Mutating a minibinder against a DUF417 family protein

The target was a DUF417 family protein from Actinomycetota: MGTGHSYADGLASVGFSVLRCALATNILWIGALKFKPYEVENDEPLVTSSPLFSRLRARLGAEKLNRLIGVTEIALGSLIVAKPFAPRASAIGSVGATGMFVTTLSFLATTPEARQEGQGILSLSQLGQFLLKDTVLLGAALLTAAESLRAATLLTGPRAR

The starting minibinder was: QSLVTKVIRFTVKLLDYQIEIVKDDADDDDDDDDDDDDLKFAVEILTALKEPLLEVLNEVENQ

All structures and binding outcomes here were computed, and none was measured.

The first mutant changed binder leucine 39 to alanine, leucine 49 to tyrosine and valine 60 to threonine. The predicted call was much weaker binding. Leu39 had rested against target Arg59 and Leu60, Leu49 against target Thr72 and Ala75, and Val60 against target Phe85. The mutant could not be placed reliably, so its new contacts were unknown, but all three mutations altered nonpolar side chains along the binder's second helix.

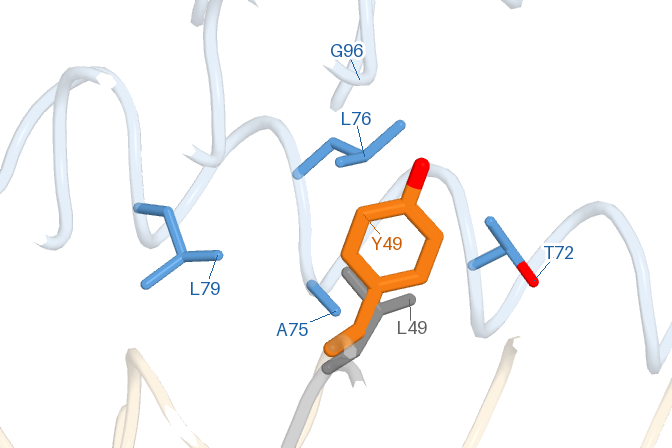
Leucine 49 to tyrosine is overlaid on the earlier pose, with the old side chain gray, the new one orange, and target residues including Thr72 and Ala75 blue. Dashes in these pictures mark polar contacts in a single prediction; a bond that most other predictions lack is treated as absent in the text.

Changing leucine 14 to histidine, glutamine 18 to tyrosine and leucine 53 to isoleucine greatly weakened predicted binding. Binder Leu14 and Gln18 had shared target Val71, while Leu53 had met target Ala75 and Leu79. No dependable complex emerged. A polar histidine may have suited the valine poorly, though its effect was not isolated.

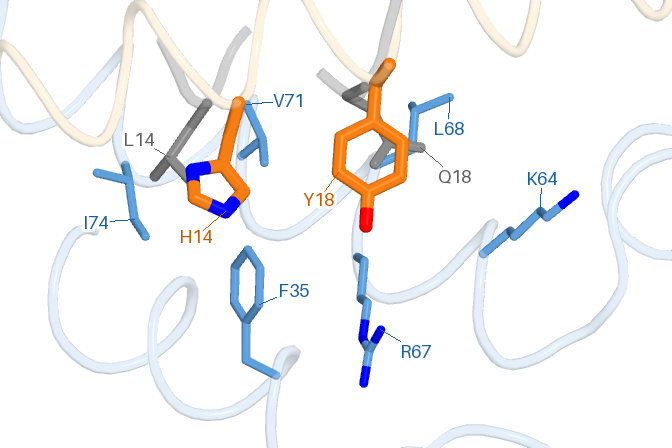
Glutamine 18 to tyrosine and leucine 14 to histidine appear near target Arg67, Leu68 and Val71.

Against the working design, glutamine 18 to methionine, aspartate 29 to isoleucine and proline 52 to glycine computed as strongly negative for binding. Binder Pro52 had nestled among target Leu79, Ala89 and Ile92. Glycine has no side chain to fill that space, which was a plausible cause, although the mutant's position was too uncertain to check.

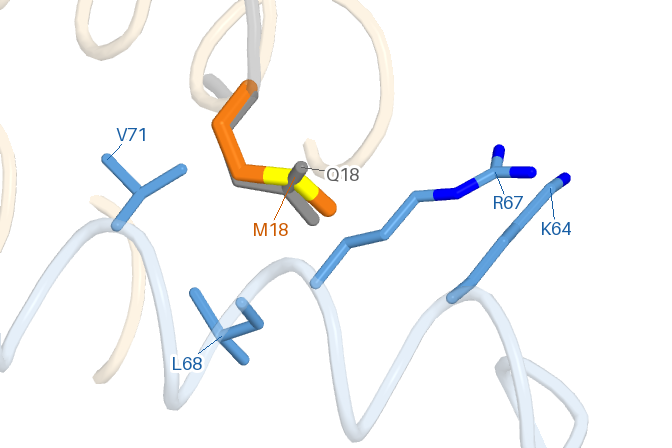
Glutamine 18 to methionine is shown with target Lys64, Arg67, Leu68 and Val71.

With leucine 49 to asparagine, proline 52 to valine and valine 60 to leucine in the sequence, expected affinity was far lower. No trustworthy structure resulted. Asparagine would put a polar amide where leucine had covered target Thr72 and Ala75, and valine would reshape the contact with target Leu79, Ala89 and Ile92.

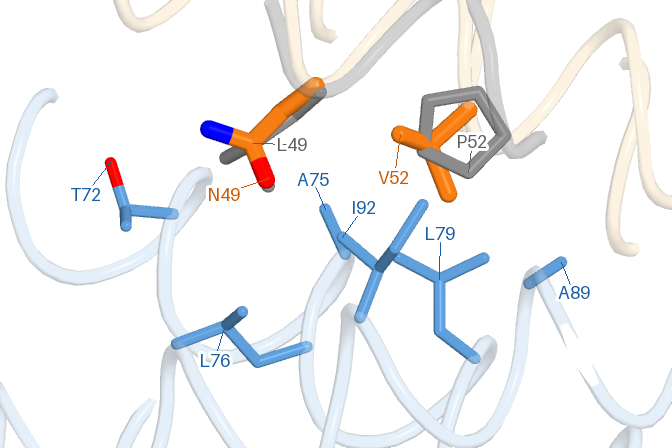
Leucine 49 to asparagine and proline 52 to valine are overlaid on the earlier pose near target Thr72, Ala75, Leu79 and Ile92.

Next came leucine 39 to alanine, glutamate 55 to aspartate and valine 56 to isoleucine. The prediction was sharply reduced binding, with no settled orientation. Alanine probably gave up packing on target Arg59 and Leu60, and the shorter aspartate may have struggled to keep glutamate's salt bridge to target Arg88.

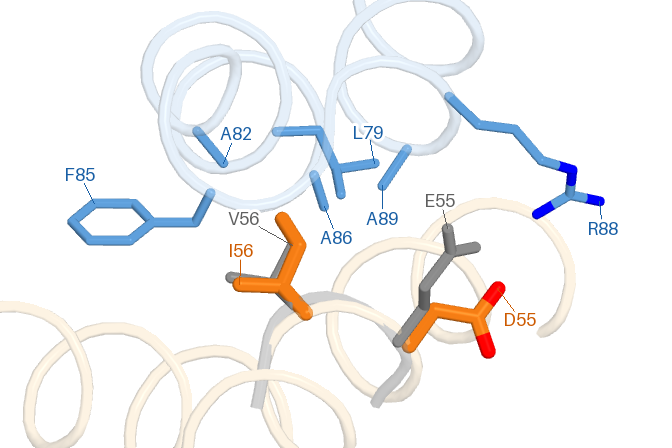
Valine 56 to isoleucine and glutamate 55 to aspartate are overlaid on the earlier pose near target Ala82, Phe85 and Arg88.

The modelled consequence of aspartate 38 to asparagine, leucine 53 to tyrosine and glutamate 59 to lysine was much weaker binding. Asparagine removed the charge that had paired with target Arg55, and tyrosine may have crowded target Ala75 and Leu79. The new contacts could not be established.

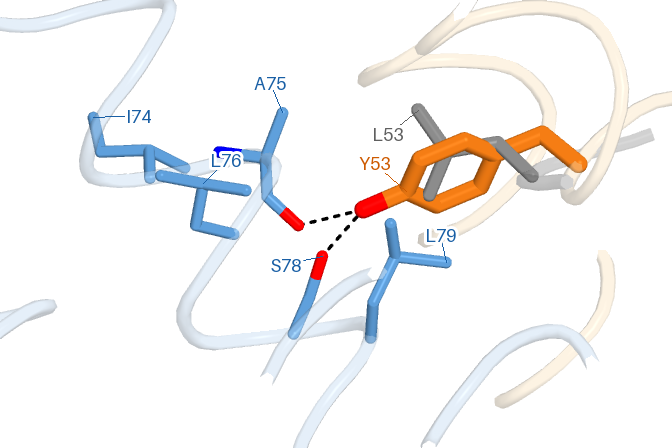
Leucine 53 to tyrosine is shown beside target Ala75, Ser78 and Leu79.

Alanine 42 to leucine, leucine 46 to isoleucine and glutamate 55 to aspartate computed far below the working design. Binder Leu46 had leaned on target Leu68, which Ala42 only grazed. Extra bulk and altered branching might have spoiled that fit, but no reliable arrangement was available to show it.

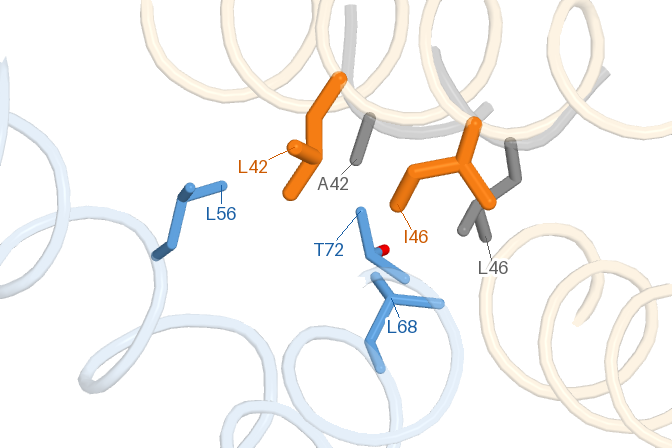
Leucine 46 to isoleucine and alanine 42 to leucine appear with target Leu56, Leu68 and Thr72.

Once threonine 11 became tyrosine, leucine 15 methionine and glutamate 51 glutamine, predicted affinity fell steeply. The binder's placement was unresolved. Its small Thr11 had fitted against target Ile74 and Ala75, where a ring may have been too large, and neutral glutamine could not replace the salt bridge from Glu51 to target Arg88.

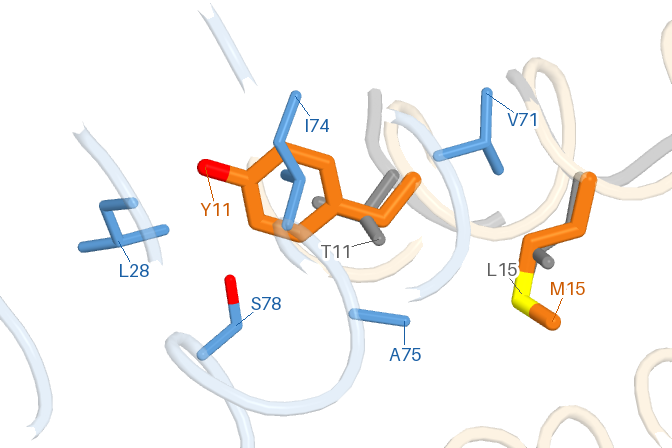
Threonine 11 to tyrosine and leucine 15 to methionine are shown near target Val71, Ile74 and Ala75.

For aspartate 35 to valine, glutamate 55 to histidine and glutamate 59 to glutamine, the predicted call was reduced binding. Binder Val35 still touched target Arg59, and binder Gln59 made fuller contact with target Phe85. Binder His55, however, lost the salt bridge to target Arg88 and only brushed target Ala86 and Ala89. Removing acids beside arginines probably cost more than the packing returned.

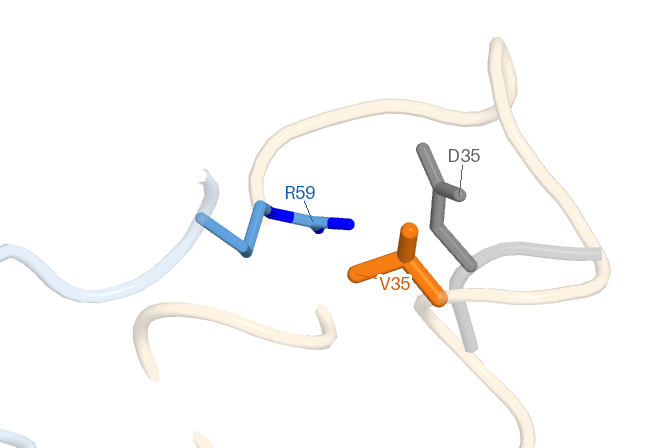
Aspartate 35 to valine is shown with target Arg59.

Mutating alanine 26 to serine, aspartate 38 to lysine and phenylalanine 41 to valine severely weakened modelled binding. Binder Asp38 had paired with target Arg55, so lysine probably introduced repulsion, while valine shrank a side chain lying near target Leu52. There was no credible complex to confirm either effect.

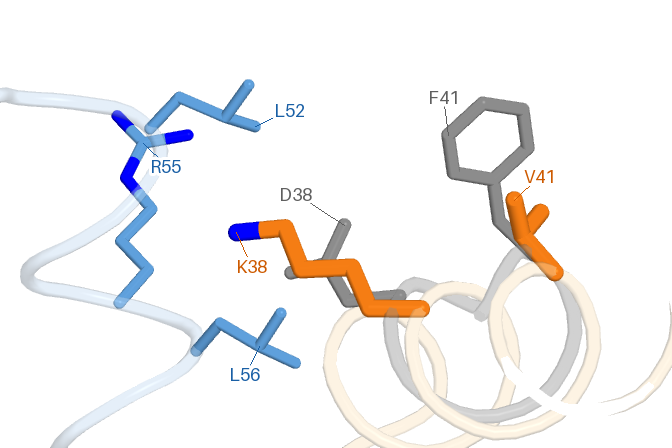
Aspartate 38 to lysine and phenylalanine 41 to valine appear with target Leu52, Arg55 and Leu56.

Compared with the working design, valine 7 to proline, glutamine 18 to phenylalanine and valine 22 to threonine were strongly negative for computed binding. Binder Phe18 kept target Arg67 and Val71 and added target Phe35 and Leu68. Elsewhere, binder Asp35 gained a salt bridge to target Arg59 and Leu49 reached target Leu76, while Asp25 left target Leu60. These contacts did not explain the loss. Proline may have disrupted the binder's first helix, since it lacks a backbone hydrogen-bond donor.

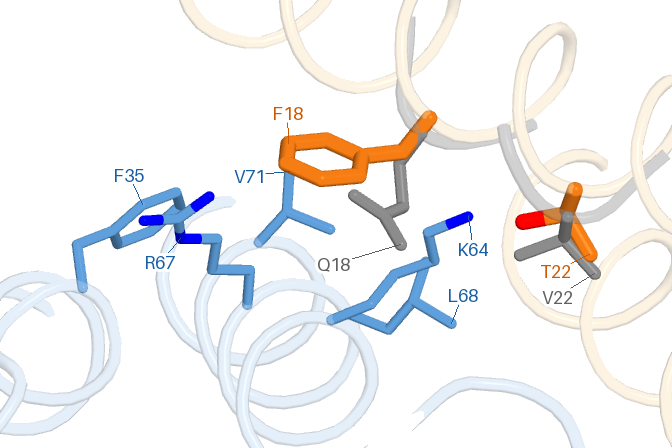
Glutamine 18 to phenylalanine and valine 22 to threonine are shown near target Phe35, Arg67, Leu68 and Val71.

With isoleucine 21 to tryptophan, alanine 26 to tyrosine and valine 56 to methionine, expected affinity was much lower. The original side chains had lain by target Lys64, Arg59 and Ala82, respectively. Every replacement was larger, suggesting crowding, though the bound geometry remained uncertain.

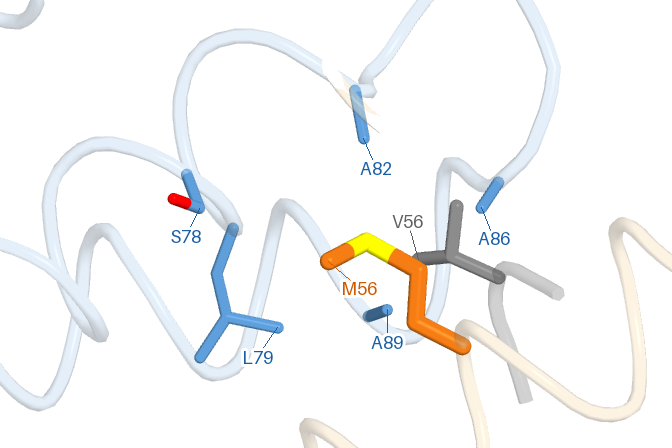
Valine 56 to methionine appears among target Ser78, Leu79 and Ala82.

Another mutant combined leucine 14 to isoleucine, leucine 15 to proline and valine 56 to leucine. It was predicted to bind far more weakly and had no clear docking position. Both original leucines had pressed on target Val71, and a proline in the middle of their helix was the likeliest problem.

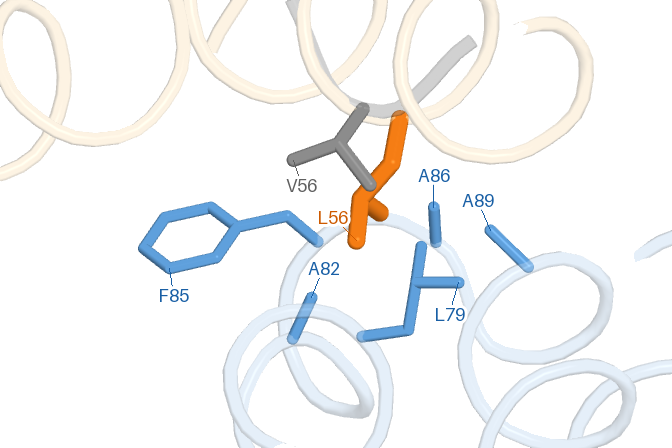
Valine 56 to leucine is overlaid on the earlier pose near target Leu79, Ala82 and Phe85.

The consequence of isoleucine 21 to glutamate, aspartate 25 to glutamate and aspartate 28 to lysine was stronger predicted binding. Binder Glu21 kept isoleucine's contact with target Lys64 and added a salt bridge to target Arg67. Binder Glu25 retained the salt bridge to target Lys64, the backbone hydrogen bond with target Arg59 and the contact with target Leu60, and now also lay against that arginine. Glutamate probably suited this basic patch because its methylene groups can pack while its tip pairs with a charge. The gain came despite binder Lys28 sitting near the like charge of target Lys64, and binder Asp35 leaving target Arg59. All three mutations entered the working design.

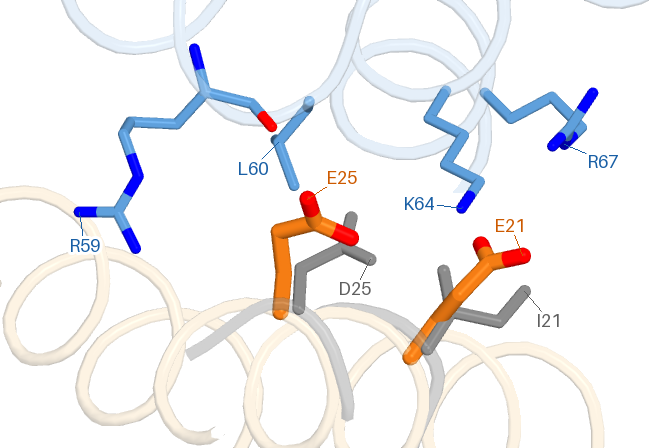
Aspartate 25 to glutamate and isoleucine 21 to glutamate are shown with target Arg59, Leu60, Lys64 and Arg67.

Against this new working design, glutamate 21 to methionine, leucine 53 to isoleucine and glutamate 55 to proline computed as very unfavorable for binding. No convincing complex formed. Methionine could not make the salt bridge to target Arg67, and proline may have distorted the binder's second helix.

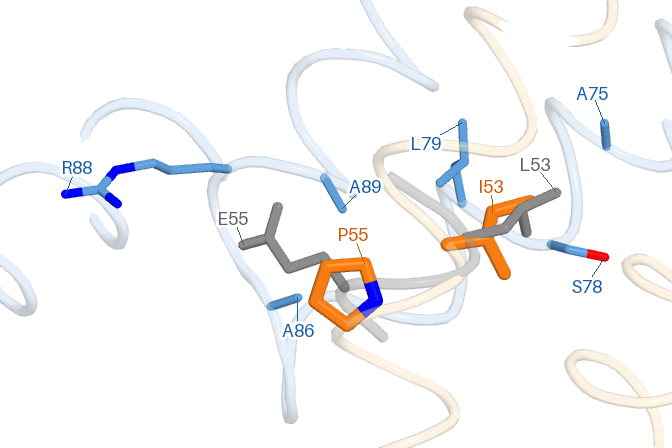
Leucine 53 to isoleucine and glutamate 55 to proline appear near target Leu79, Ala86 and Arg88.

Once leucine 15 became valine, aspartate 36 isoleucine and aspartate 38 proline, predicted affinity was about unchanged. Binder Val15 only skimmed target Val71 and Ala75. Positions 36 and 38 lost their salt bridges to target Arg59 and Arg55, although Pro38 still rested on target Arg55 and Leu56. Binder Asp37 took over the pairing with target Arg59, suggesting that neighboring acids could cover for one another. The mutations were not kept.

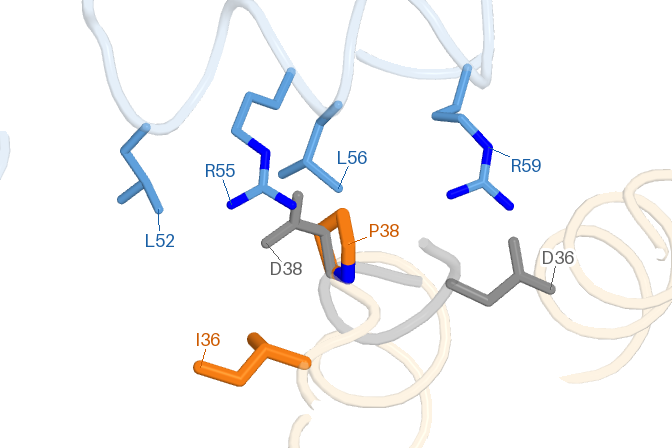
Aspartate 38 to proline and aspartate 36 to isoleucine are shown with target Leu52, Arg55, Leu56 and Arg59.

For aspartate 29 to tryptophan, aspartate 38 to tryptophan and glutamine 63 to valine, the prediction was reduced binding. Binder Trp29 lay against target Arg59 and Trp38 against target Leu52 and Arg55, but each gave up a salt bridge, and Val63 lost a faint contact with target Phe85. The rings apparently did not compensate, even with binder Asp33 now pairing with target Arg59.

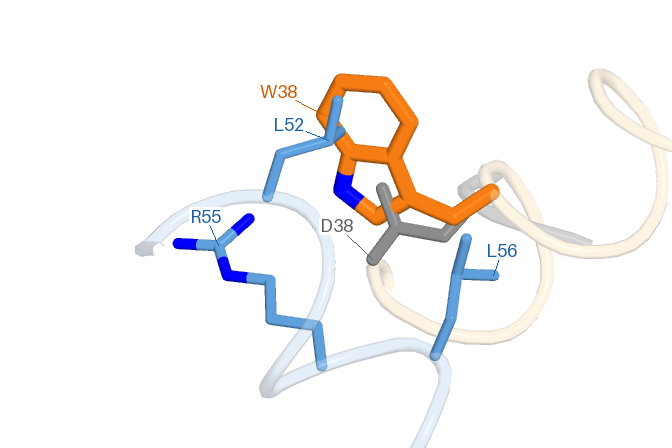
Aspartate 38 to tryptophan appears beside target Leu52, Arg55 and Leu56.

Changing tyrosine 17 to aspartate, glutamine 18 to methionine and glutamate 61 to alanine strengthened modelled binding. Binder Met18 touched target Arg67 and Leu68, whereas glutamine had also reached target Val71. Positions 17 and 61 made no lasting target contact before or after. Binder Asp35 returned to target Arg59, while Glu21 stopped packing against target Lys64 and Leu46 against target Leu68, so the contacts did not readily explain the gain. Methionine at 18 had also appeared in a much poorer mutant and could not be credited alone. All three mutations were carried forward.

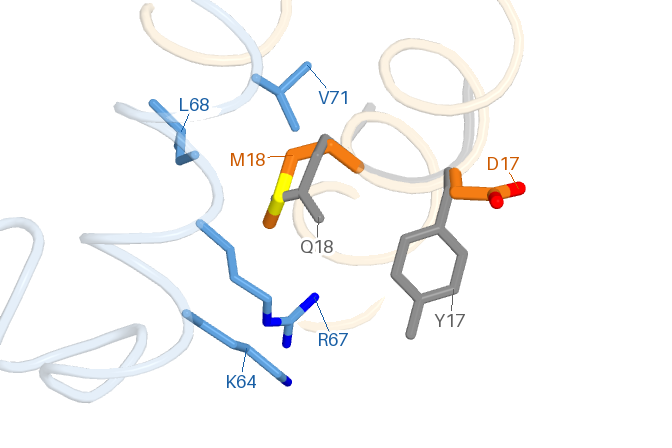
Glutamine 18 to methionine and tyrosine 17 to aspartate are shown with target Lys64, Arg67, Leu68 and Val71.

Relative to that working design, glutamate 21 to asparagine, glutamate 25 to leucine and aspartate 30 to leucine were negative for computed binding. The salt bridges to target Arg67, Lys64 and Arg59, respectively, disappeared. Binder Leu25 still covered target Arg59 and Leu60 but lacked the backbone hydrogen bond, suggesting that nonpolar contact alone was a poor substitute here.

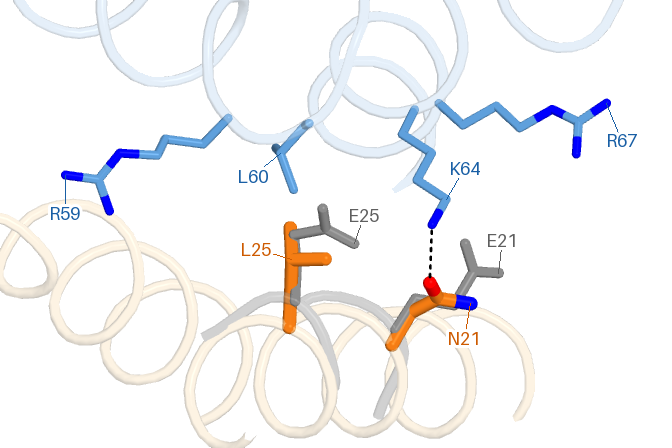
Glutamate 25 to leucine and glutamate 21 to asparagine appear with target Arg59, Leu60, Lys64 and Arg67.

The best design therefore carried tyrosine 17 to aspartate, glutamine 18 to methionine, isoleucine 21 to glutamate, aspartate 25 to glutamate, aspartate 28 to lysine and glutamate 61 to alanine. It was predicted to bind far better than the starting design, with a confidently modelled interface.

Its sequence was: QSLVTKVIRFTVKLLDDMIEEVKDEADKDDDDDDDDDDLKFAVEILTALKEPLLEVLNEVANQ

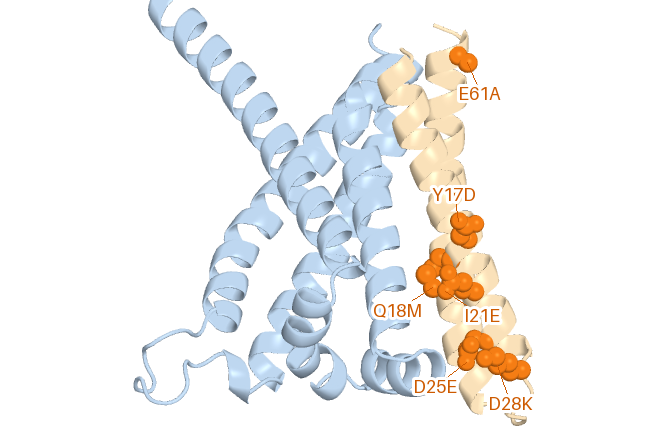
The final complex shows the target in pale blue and the binder in pale orange, with side chains that differ from the start as orange spheres.

Overall, the predictions favored acidic side chains facing the target's basic residues. Binder Glu21 paired with target Arg67, Glu25 with target Lys64, Asp30 and Asp36 with target Arg59, Asp38 with target Arg55, and Glu55 with target Arg88. The acids at 36 and 38 appeared replaceable in one mutant where a neighbor stepped in.

Alongside those charges, the predictions favored retaining a closely fitted, mostly nonpolar face. On the binder's first helix, Thr11, Leu14, Leu15 and Met18 covered the target from Arg67 to Ala75. On the second, Leu39 and Phe41 met target Leu60 and Leu52, while binder Leu49, Pro52, Leu53 and Val56 covered the surface around target Ala75, Leu79 and Ala82. Binder Val4 and Val60 both met target Phe85.

Because every mutant combined several mutations, the cautions remained inferences. The predictions favored avoiding prolines within the long packing stretches of either helix, large aromatics in place of smaller interface residues, polar replacements for the contacting leucines, a positive charge facing target Arg55, and the combined loss of the binder's acids at 21, 25 and 30.